The nanobody covered the exposed face of a helix near the N-terminus of Planctomycetia HypA, a hydrogenase maturation factor, along with the strands and loops beside it. This surface mixed aliphatic side chains with serines and acidic residues.

Target sequence: MHELSIALAILDAASEEAARLDGARVLAIHLRFGPLSGVVEEALRSAFELAREGTPFGETSLVFEAVPLVAFCPSCDAERPVASIRHLRCAECGGPASHVVRGRELEVVALEVEP

Starting nanobody: QVQLQESGGGLVQPGGSLRLSCAASGRTSSTYPMSWFRQAPGKEREFVATAYKYTGATFYADSVQGRFTVSRDNAKNTVYLQMNSLKPEDTAVYYCAIGLFAFDELFAEYWGQGTQVTVSS

A model of the two together, with the target as the first chain:
């Protein structure tokens, strides 16, 4: 259900941009997402294929840009990879991270259109 | 900048009905999904329903499925929430939200001020 909701939101964004560009044909939609977004890439691709059927986006592809999970480690005084999404701990020292720096992204970052 | 204004709240008896409206005004980029959330006293704000513009799809929280209907009038940039078979647990402030992923509170870009719905005998 979550992935279908995301797929429908992506279609809303793409349709708005296509209309702004005088109905330009959209070839690809670039989506950026991180591990804390809740996105499962394979499930979202399947949901998008279902959602695009019978629309002008029936041939439109999704291009995924995965973002790593990175958090600030006070012990290391640095941004560090996180060992587990269940517990935000520094992959270098094992100490607790204070806040997520990257990994929550869920955004449409670009549309490729036919000239 | 988008402004959202809810209306239609009030006091109603259990089993009754209300229809909420949320009008979007401001800049024209208000074509994103429109959602309803609610917050009961002492509880966290929770998702209620979403209406998508392009596909016309709708989604509902399990607690309101079959009783509430969300719809939108794209010409008026307005979303509606028809609430039937109201129960005391539906008592809350109802908020309209808009954003690309506004079915998730963390991703809503704009919020209305809310309208009170009270269900009591």
């Amino acid at each position: 259900m979550h992935e279908l909701s995301i797929a429908l939101a992506i279609l809303d964004a793409a349709s708005e941009e296509a209309a702004r560009l005088d109905g330009a044909r959209v070839l690809a939609i670039h989506l950026r997402f991180g591990p804390l977004s809740g996105v499962v890439e394979e499930a979202l691709r399947s949901a998008f294929e279902l959602a695009r059927e019978g629309t002008p986006f029936g041939e439109t592809s999704l291009v995924f840009e995965a973002v790593p999970l990175v958090a600030f480690c006070p012990s290391c005084d640095a941004e560090r990879p996180v060992a587990s999404i269940r517990h935000l701990r520094c992959a270098e020292c094992g100490g607790p991270a204070s806040h997520v720096v990257r990994g929550r992204e869920l955004e449409v970052v670009a549309l490729e259109v036919e000239p | 900048q988008v402004q959202l204004q809810e209306s239609g709240g009030g006091l109603v008896q259990p089993g009754g009905s209300l229809r909420l409206s949320c009008a979007a005004s401001g800049r024209t980029s208000s074509t994103y999904p429109m959602s309803w959330f609610r917050q009961a006293p002492g509880k966290e704000r929770e998702f209620v329903a979403t209406a998508y513009k392009y596909t016309g799809a709708t989604f509902y929280a399990d607690s309101v499925q079959g009783r509430f209907t969300v719809s939108r009038d794209n010409a008026k940039n307005t979303v509606y929430l028809q609430m039937n078979s109201l129960k005391p647990e539906d008592t809350a402030v109802y908020y309209c939200a808009i954003g690309l992923f506004a079915f998730d509170e963390l991703f809503a870009e704009y919020w209305g001020q809310g309208t009170q719905v009270t269900v009591s005998s």

All structures and changes in binding described here were predicted, not measured. Numbering runs sequentially along each chain, without an antibody scheme.

The first trial combined p.Pro33Tyr, p.Thr55Trp and p.Phe101Trp. In CDR1, Pro33 had touched target Ala9; in CDR2, Thr55 had met target Leu8; and in CDR3, Phe101 had covered target Ile6, Ala9 and Leu106. Predicted binding was reduced, and no reliable pose emerged. All three side chains grew, so crowding was plausible, though none could be singled out.

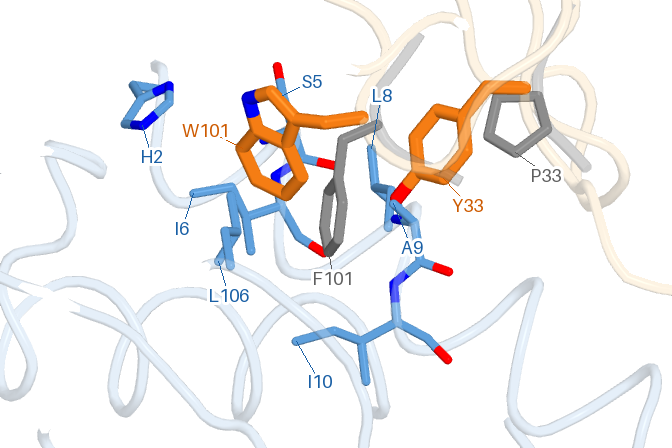
Replacements p.Phe101Trp and p.Pro33Tyr overlaid on the earlier pose near target Ile6, Ala9 and Leu106, with old side chains gray, new ones orange and target residues blue. Only one of the repeated predictions is pictured each time, with dashes for its possible hydrogen bonds; some don't hold up in repeat predictions, and the text doesn't count them.

Next came p.Thr31Ser, p.Tyr52Thr and p.Tyr54Lys. Thr31 had hydrogen-bonded to target Glu16. Tyr52 had lain along target Ser5, Leu8, Ala9 and Asp12, bonding to the Ser5 backbone. Tyr54 had contacted target Asp12, Ser15, Thr55 and Phe57, its backbone bonding to Asp12. Computed binding went down, leaving the placement uncertain. Removing two aromatic rings may have cost too much packing.

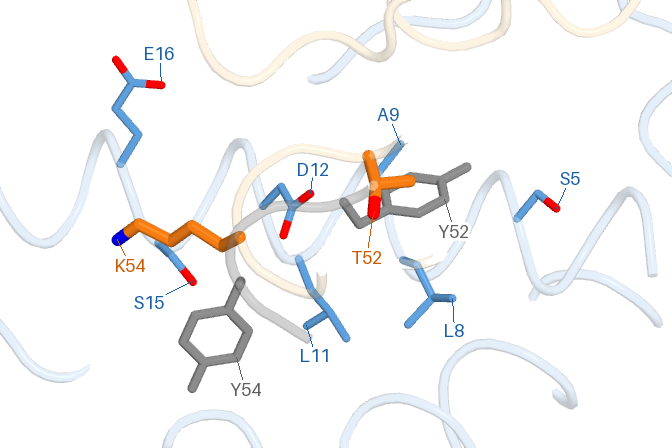
Replacements p.Tyr54Lys and p.Tyr52Thr near target Ser5, Leu8, Asp12 and Ser15.

The third trial, p.Phe59Tyr, added a hydroxyl to a CDR2 ring resting on target Leu4 and Leu8. Predicted binding was essentially unchanged, and Phe59 stayed. The tyrosine met target Ser5 instead, while binder Thr55 exchanged its Leu8 contact for a hydrogen bond to Asp12. These and other nearby shifts apparently balanced out.

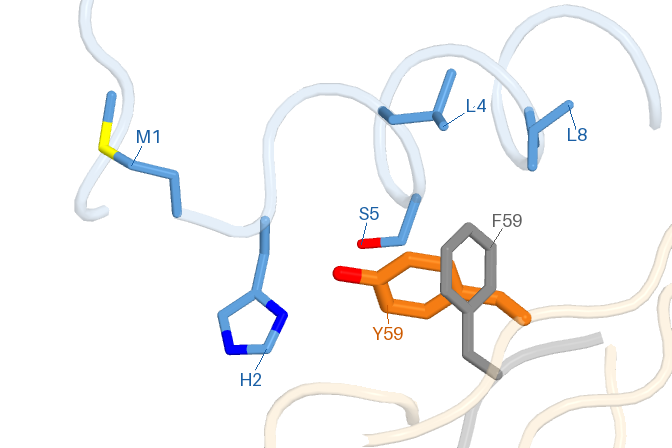
Replacement p.Phe59Tyr beside target Leu4, Ser5 and Leu8.

In CDR3, p.Phe107Asp replaced a ring that had leaned on target Leu106. The result was a predicted loss, with no dependable pose. A short carboxylate was probably a poor partner for leucine, even with target Arg104 nearby.

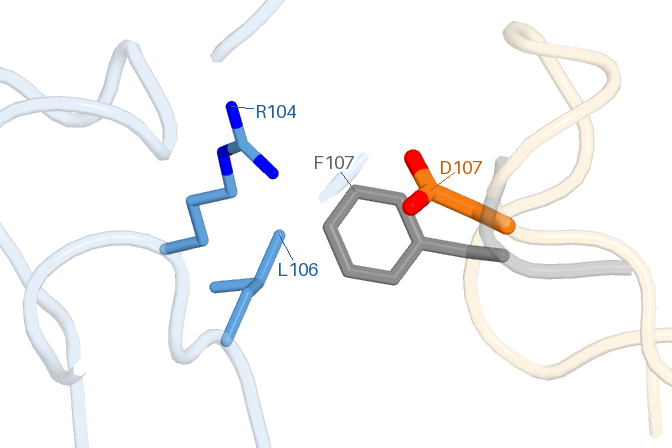
Replacement p.Phe107Asp overlaid on the earlier pose, with target Arg104 and Leu106.

The fifth trial made p.Tyr52Trp, p.Tyr54His and p.Phe101Ala, changing both tyrosines along the target helix and the ring over target Ile6, Ala9 and Leu106. Together they were predicted to destabilize the complex, and the nanobody could not be placed with confidence. Lost hydrophobic contact at 101 or a poor fit in CDR2 could each have contributed.

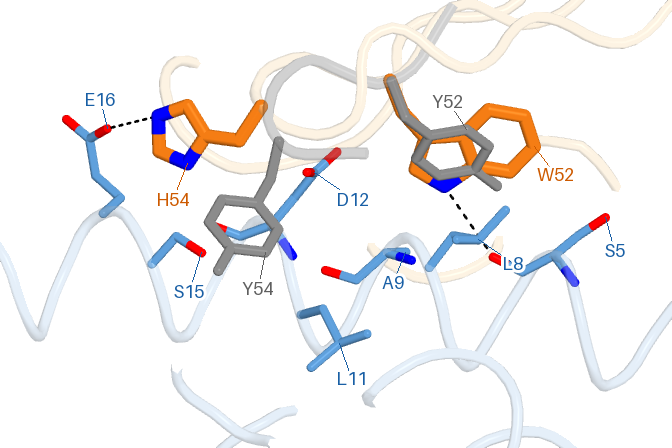
Replacements p.Tyr54His and p.Tyr52Trp near target Leu8, Leu11, Asp12 and Ser15.

Then p.Tyr54Leu put an aliphatic side chain where the ring had met target Asp12, Ser15, Thr55 and Phe57. Predicted binding was greatly improved, making this the best design so far. Leu54 kept the backbone bond to Asp12, still touched Ser15, Thr55 and Phe57, and newly reached target Leu11. Binder Tyr32 also settled against Asp12 and Glu16. Leucine probably fitted the largely nonpolar recess beside the helix better than the longer, flat tyrosine.

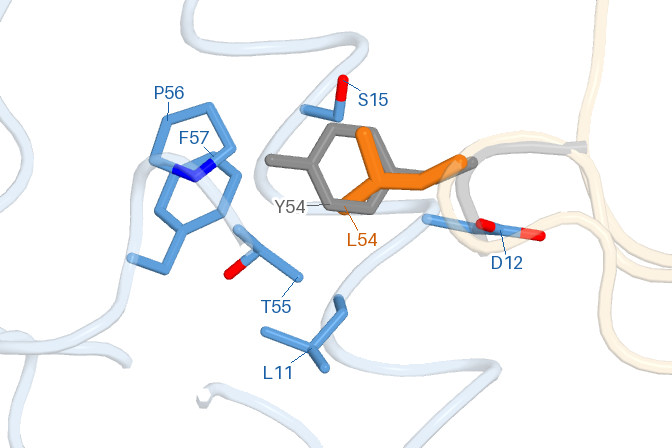
Replacement p.Tyr54Leu among target Leu11, Ser15, Thr55 and Phe57.

On that Leu54 design, p.Phe103Ala removed a CDR3 ring that had touched target Ser5 and Ile6. Computed binding hardly moved, and Phe103 was retained. Alanine made no lasting contact with the target, suggesting that the ring had contributed little despite lying at the interface.

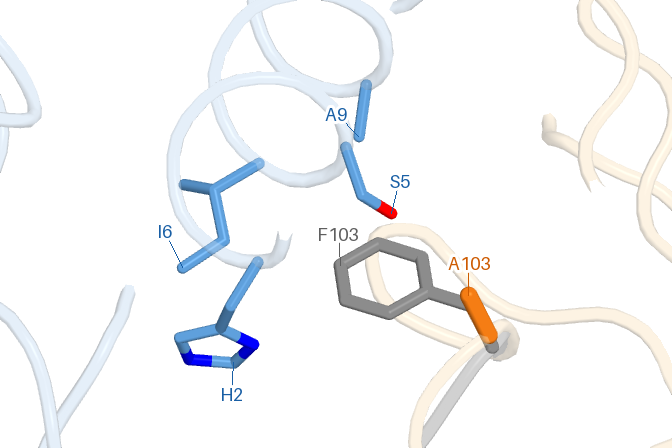
Replacement p.Phe103Ala near target Ser5 and Ile6.

The eighth trial, p.Ser30Arg, changed a CDR1 residue with no persistent target contact. Predicted binding stayed about level, so Ser30 remained. The arginine reached target Glu16 but also approached the positive Arg20, and binder Tyr32 lost its contacts with Asp12 and Glu16. Any attraction may have been offset by these costs.

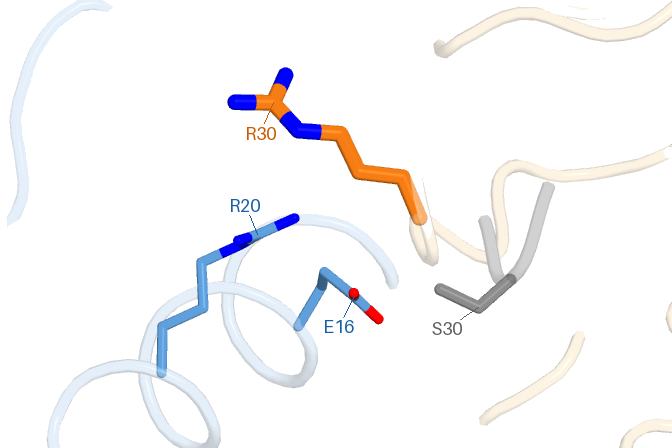
Replacement p.Ser30Arg with target Glu16 and Arg20, the old binder overlaid on the new pose.

The following trial joined p.Lys53Gly, p.Leu54Tyr and p.Phe103Asp. Lys53 had bonded to target Asp12 through its backbone, Leu54 had occupied the recess by target Leu11, and Phe103 had touched target Ser5 and Ile6. A large predicted loss followed, without a trustworthy pose. Restoring tyrosine presumably surrendered the earlier gain, and a charge beside Ile6 may have added to the cost.

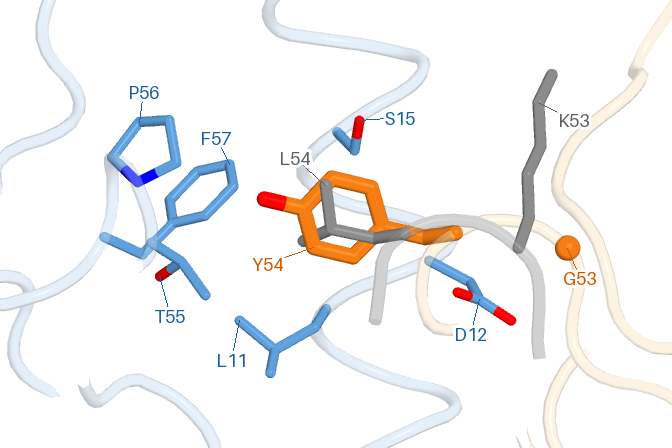
Replacements p.Leu54Tyr and p.Lys53Gly near target Leu11, Asp12 and Phe57.

The tenth trial took p.Lys53Gly alone, removing the side chain of a residue whose contact was the backbone bond to target Asp12. Computed binding went up, and this became the best design so far. Gly53 preserved the bond, while binder Thr31 gained contacts with Asp12 and Ser15, including a hydrogen bond to the Asp12 backbone; Tyr32 moved off Asp12. Glycine's small size or flexibility may have let the loops settle more comfortably on the helix.

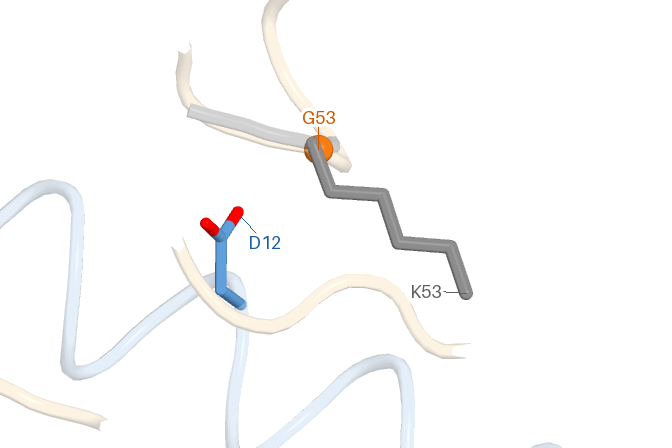
Replacement p.Lys53Gly beside target Asp12.

With Gly53 and Leu54 in place, p.Phe103Arg again changed the ring over target Ser5 and Ile6. This time predicted binding was reduced. Arg103 hydrogen-bonded to Ser5 but left Ile6, and binder Phe59 lost a contact with target Met1. Since alanine had been tolerated, the likelier problem was accommodating a long, charged side chain, rather than losing the ring.

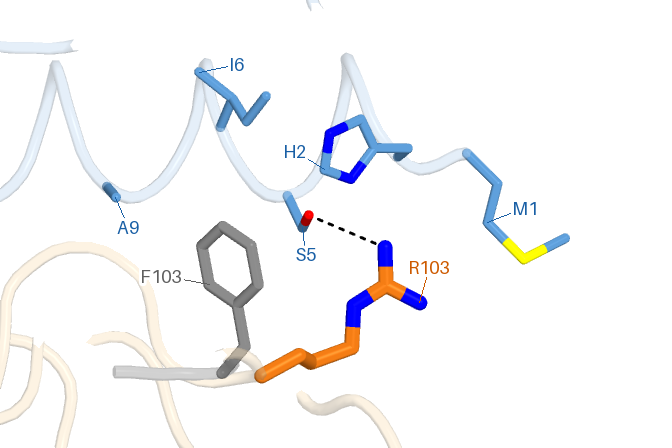
Replacement p.Phe103Arg near target Met1, Ser5 and Ile6.

Next, p.Leu54Arg replaced the leucine lying among target Leu11, Asp12, Ser15, Thr55 and Phe57. Computed binding fell sharply, and no convincing pose remained. Although Asp12 offered an opposite charge, the recess probably could not repay the cost of stripping water from a guanidinium group.

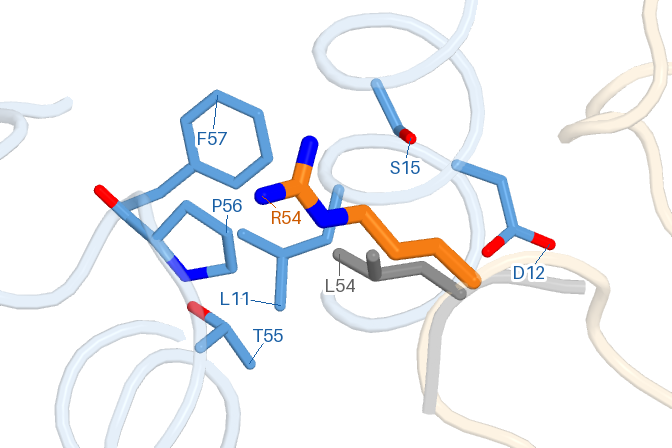
Replacement p.Leu54Arg overlaid on the earlier pose, among target Leu11, Asp12 and Phe57.

The thirteenth trial combined p.Pro33Ala, p.Phe59Leu and p.Leu100Phe. Pro33 had touched target Ala9 and Asp12, Phe59 had covered target Met1, Leu4 and Leu8, and Leu100 in CDR3 had met target Ala9, Ala13 and Val108. The set was predicted to destabilize the complex greatly, and its pose was unresolved. All three remained nonpolar, so shape probably mattered, though their effects could not be separated.

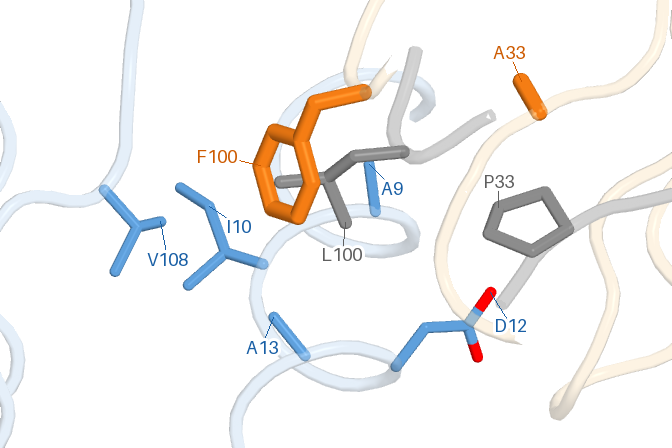
Replacements p.Leu100Phe and p.Pro33Ala near target Ala9, Ala13 and Val108.

With p.Thr55Ser, the binder threonine resting on target Leu8 gave up one methyl group. The predicted loss was large, and the pose became unreliable. The methyl may have supplied close packing, or threonine's branching may have steadied CDR2, but that modest contact did not explain so large an effect.

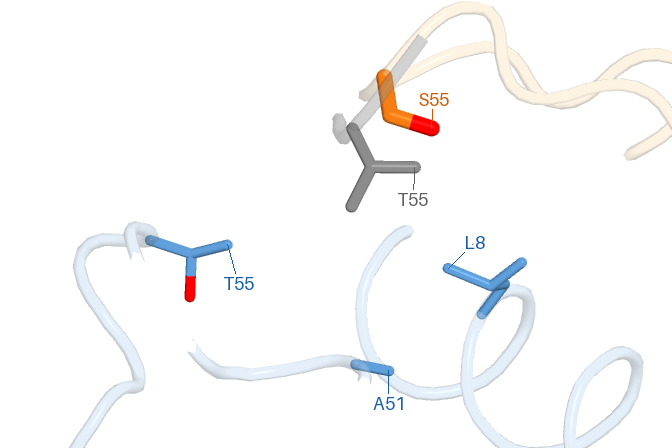
Binder replacement p.Thr55Ser near target Leu8, Ala51 and Thr55.

Then came p.Ser29Lys, p.Thr31Ser and p.Phe107Tyr. Ser29 had only grazed target Glu16, Thr31 had touched target Ser15 and hydrogen-bonded with Asp12 and Glu16, and Phe107 had rested on target Leu106. Predicted binding improved, and all three were carried into the best design so far. Lys29 still only brushed Glu16, while Ser31 left Asp12 but packed against Ser15 and Glu16, hydrogen-bonding to the latter. Tyr107 kept Leu106 and added a hydrogen bond to the backbone of target Arg104, and binder Phe101 gained target Glu107. The added bond was an attractive explanation, but no replacement was isolated.

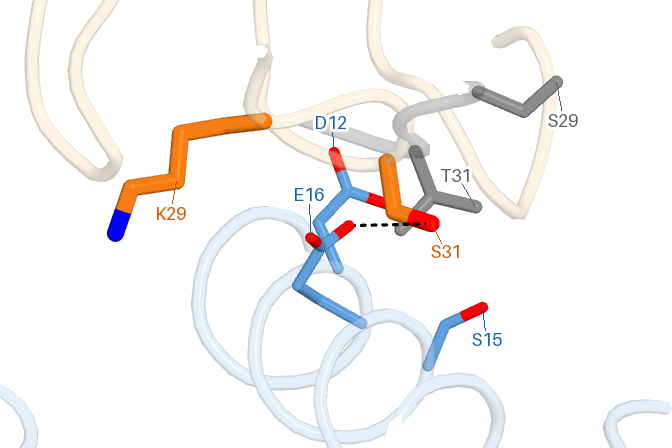
Replacements p.Thr31Ser and p.Ser29Lys beside target Asp12, Ser15 and Glu16.

The sixteenth trial applied p.Gly53Lys, p.Leu54Arg and p.Thr55Ser to that design. The backbones of Gly53 and Leu54 had bonded to target Asp12, with Leu54 in its recess and binder Thr55 on target Leu8. Computed binding dropped steeply. Both backbone bonds disappeared, Arg54 touched only Asp12 and Ser15, and Lys53 and Ser55 scarcely reached the target. CDR1 lost contacts too, suggesting that disturbing this turn loosened the neighboring loop.

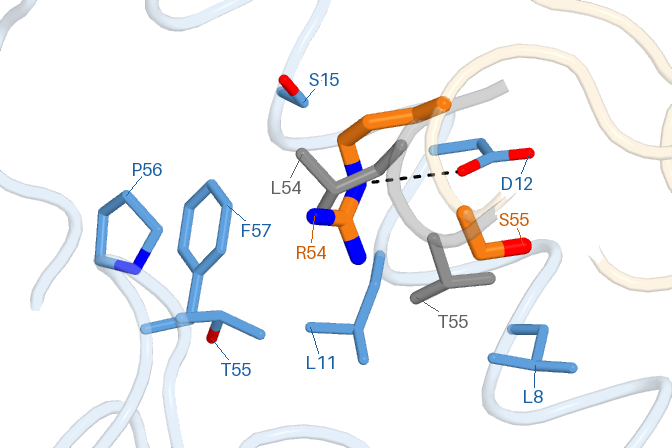
Replacements p.Leu54Arg and p.Thr55Ser near target Leu8, Leu11, Asp12 and Phe57.

Another trial combined p.Tyr52Arg, p.Leu54Val and p.Phe101Tyr. Tyr52 had spanned the target helix from Ser5 to Asp12, Leu54 had contacted target Leu11, Ser15, Thr55 and Phe57, and Phe101 had nestled among target Ile6, Ala9, Ile10, Leu31, Leu106 and Glu107. Predicted binding was greatly reduced, with no credible pose. Polar groups entering nonpolar surroundings, or valine's shorter reach, could have been responsible.

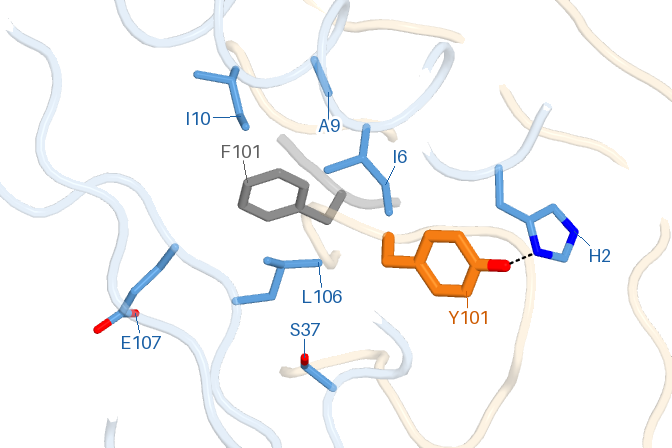
Replacement p.Phe101Tyr among target Ile6, Ile10, Leu106 and Glu107.

The best design overall came from the fifteenth trial and carried p.Ser29Lys, p.Thr31Ser, p.Lys53Gly, p.Tyr54Leu and p.Phe107Tyr. Its predicted binding was far better than that of the starting nanobody, although its modelled interface was only moderately certain.

Final nanobody: QVQLQESGGGLVQPGGSLRLSCAASGRTKSSYPMSWFRQAPGKEREFVATAYGLTGATFYADSVQGRFTVSRDNAKNTVYLQMNSLKPEDTAVYYCAIGLFAFDELYAEYWGQGTQVTVSS

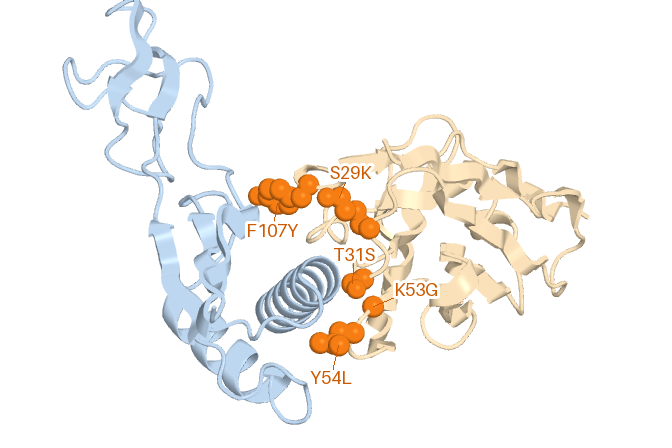
The final complex, with the target pale blue, the binder pale orange and side chains that differ from the start shown as orange spheres.

For this target, the predictions favored a closely fitted, mostly nonpolar interface with hydrogen bonds at its margins. The clearest preferences lay in CDR2: glycine at 53, leucine at 54 against target Leu11 and Phe57, and threonine at 55 against target Leu8, with the backbone of 53 and 54 bonding to target Asp12. Binder Pro33, Tyr52, Leu100 and Phe101 supplied packing around target Ala9 and the adjoining strand, though they were only changed in combinations, so their individual requirements remained uncertain. Position 107 suited an aromatic ring over target Leu106, and the best design held target Glu16 with a small hydroxyl side chain at 31. Positions 30, 59 and 103 allowed some variation without a predicted gain. The changes to avoid were shortening binder Thr55 to serine and placing charge against nonpolar patches, as with arginine at 54 or 103 and aspartate at 107, even where an opposite charge or a hydrogen-bond partner lay close by.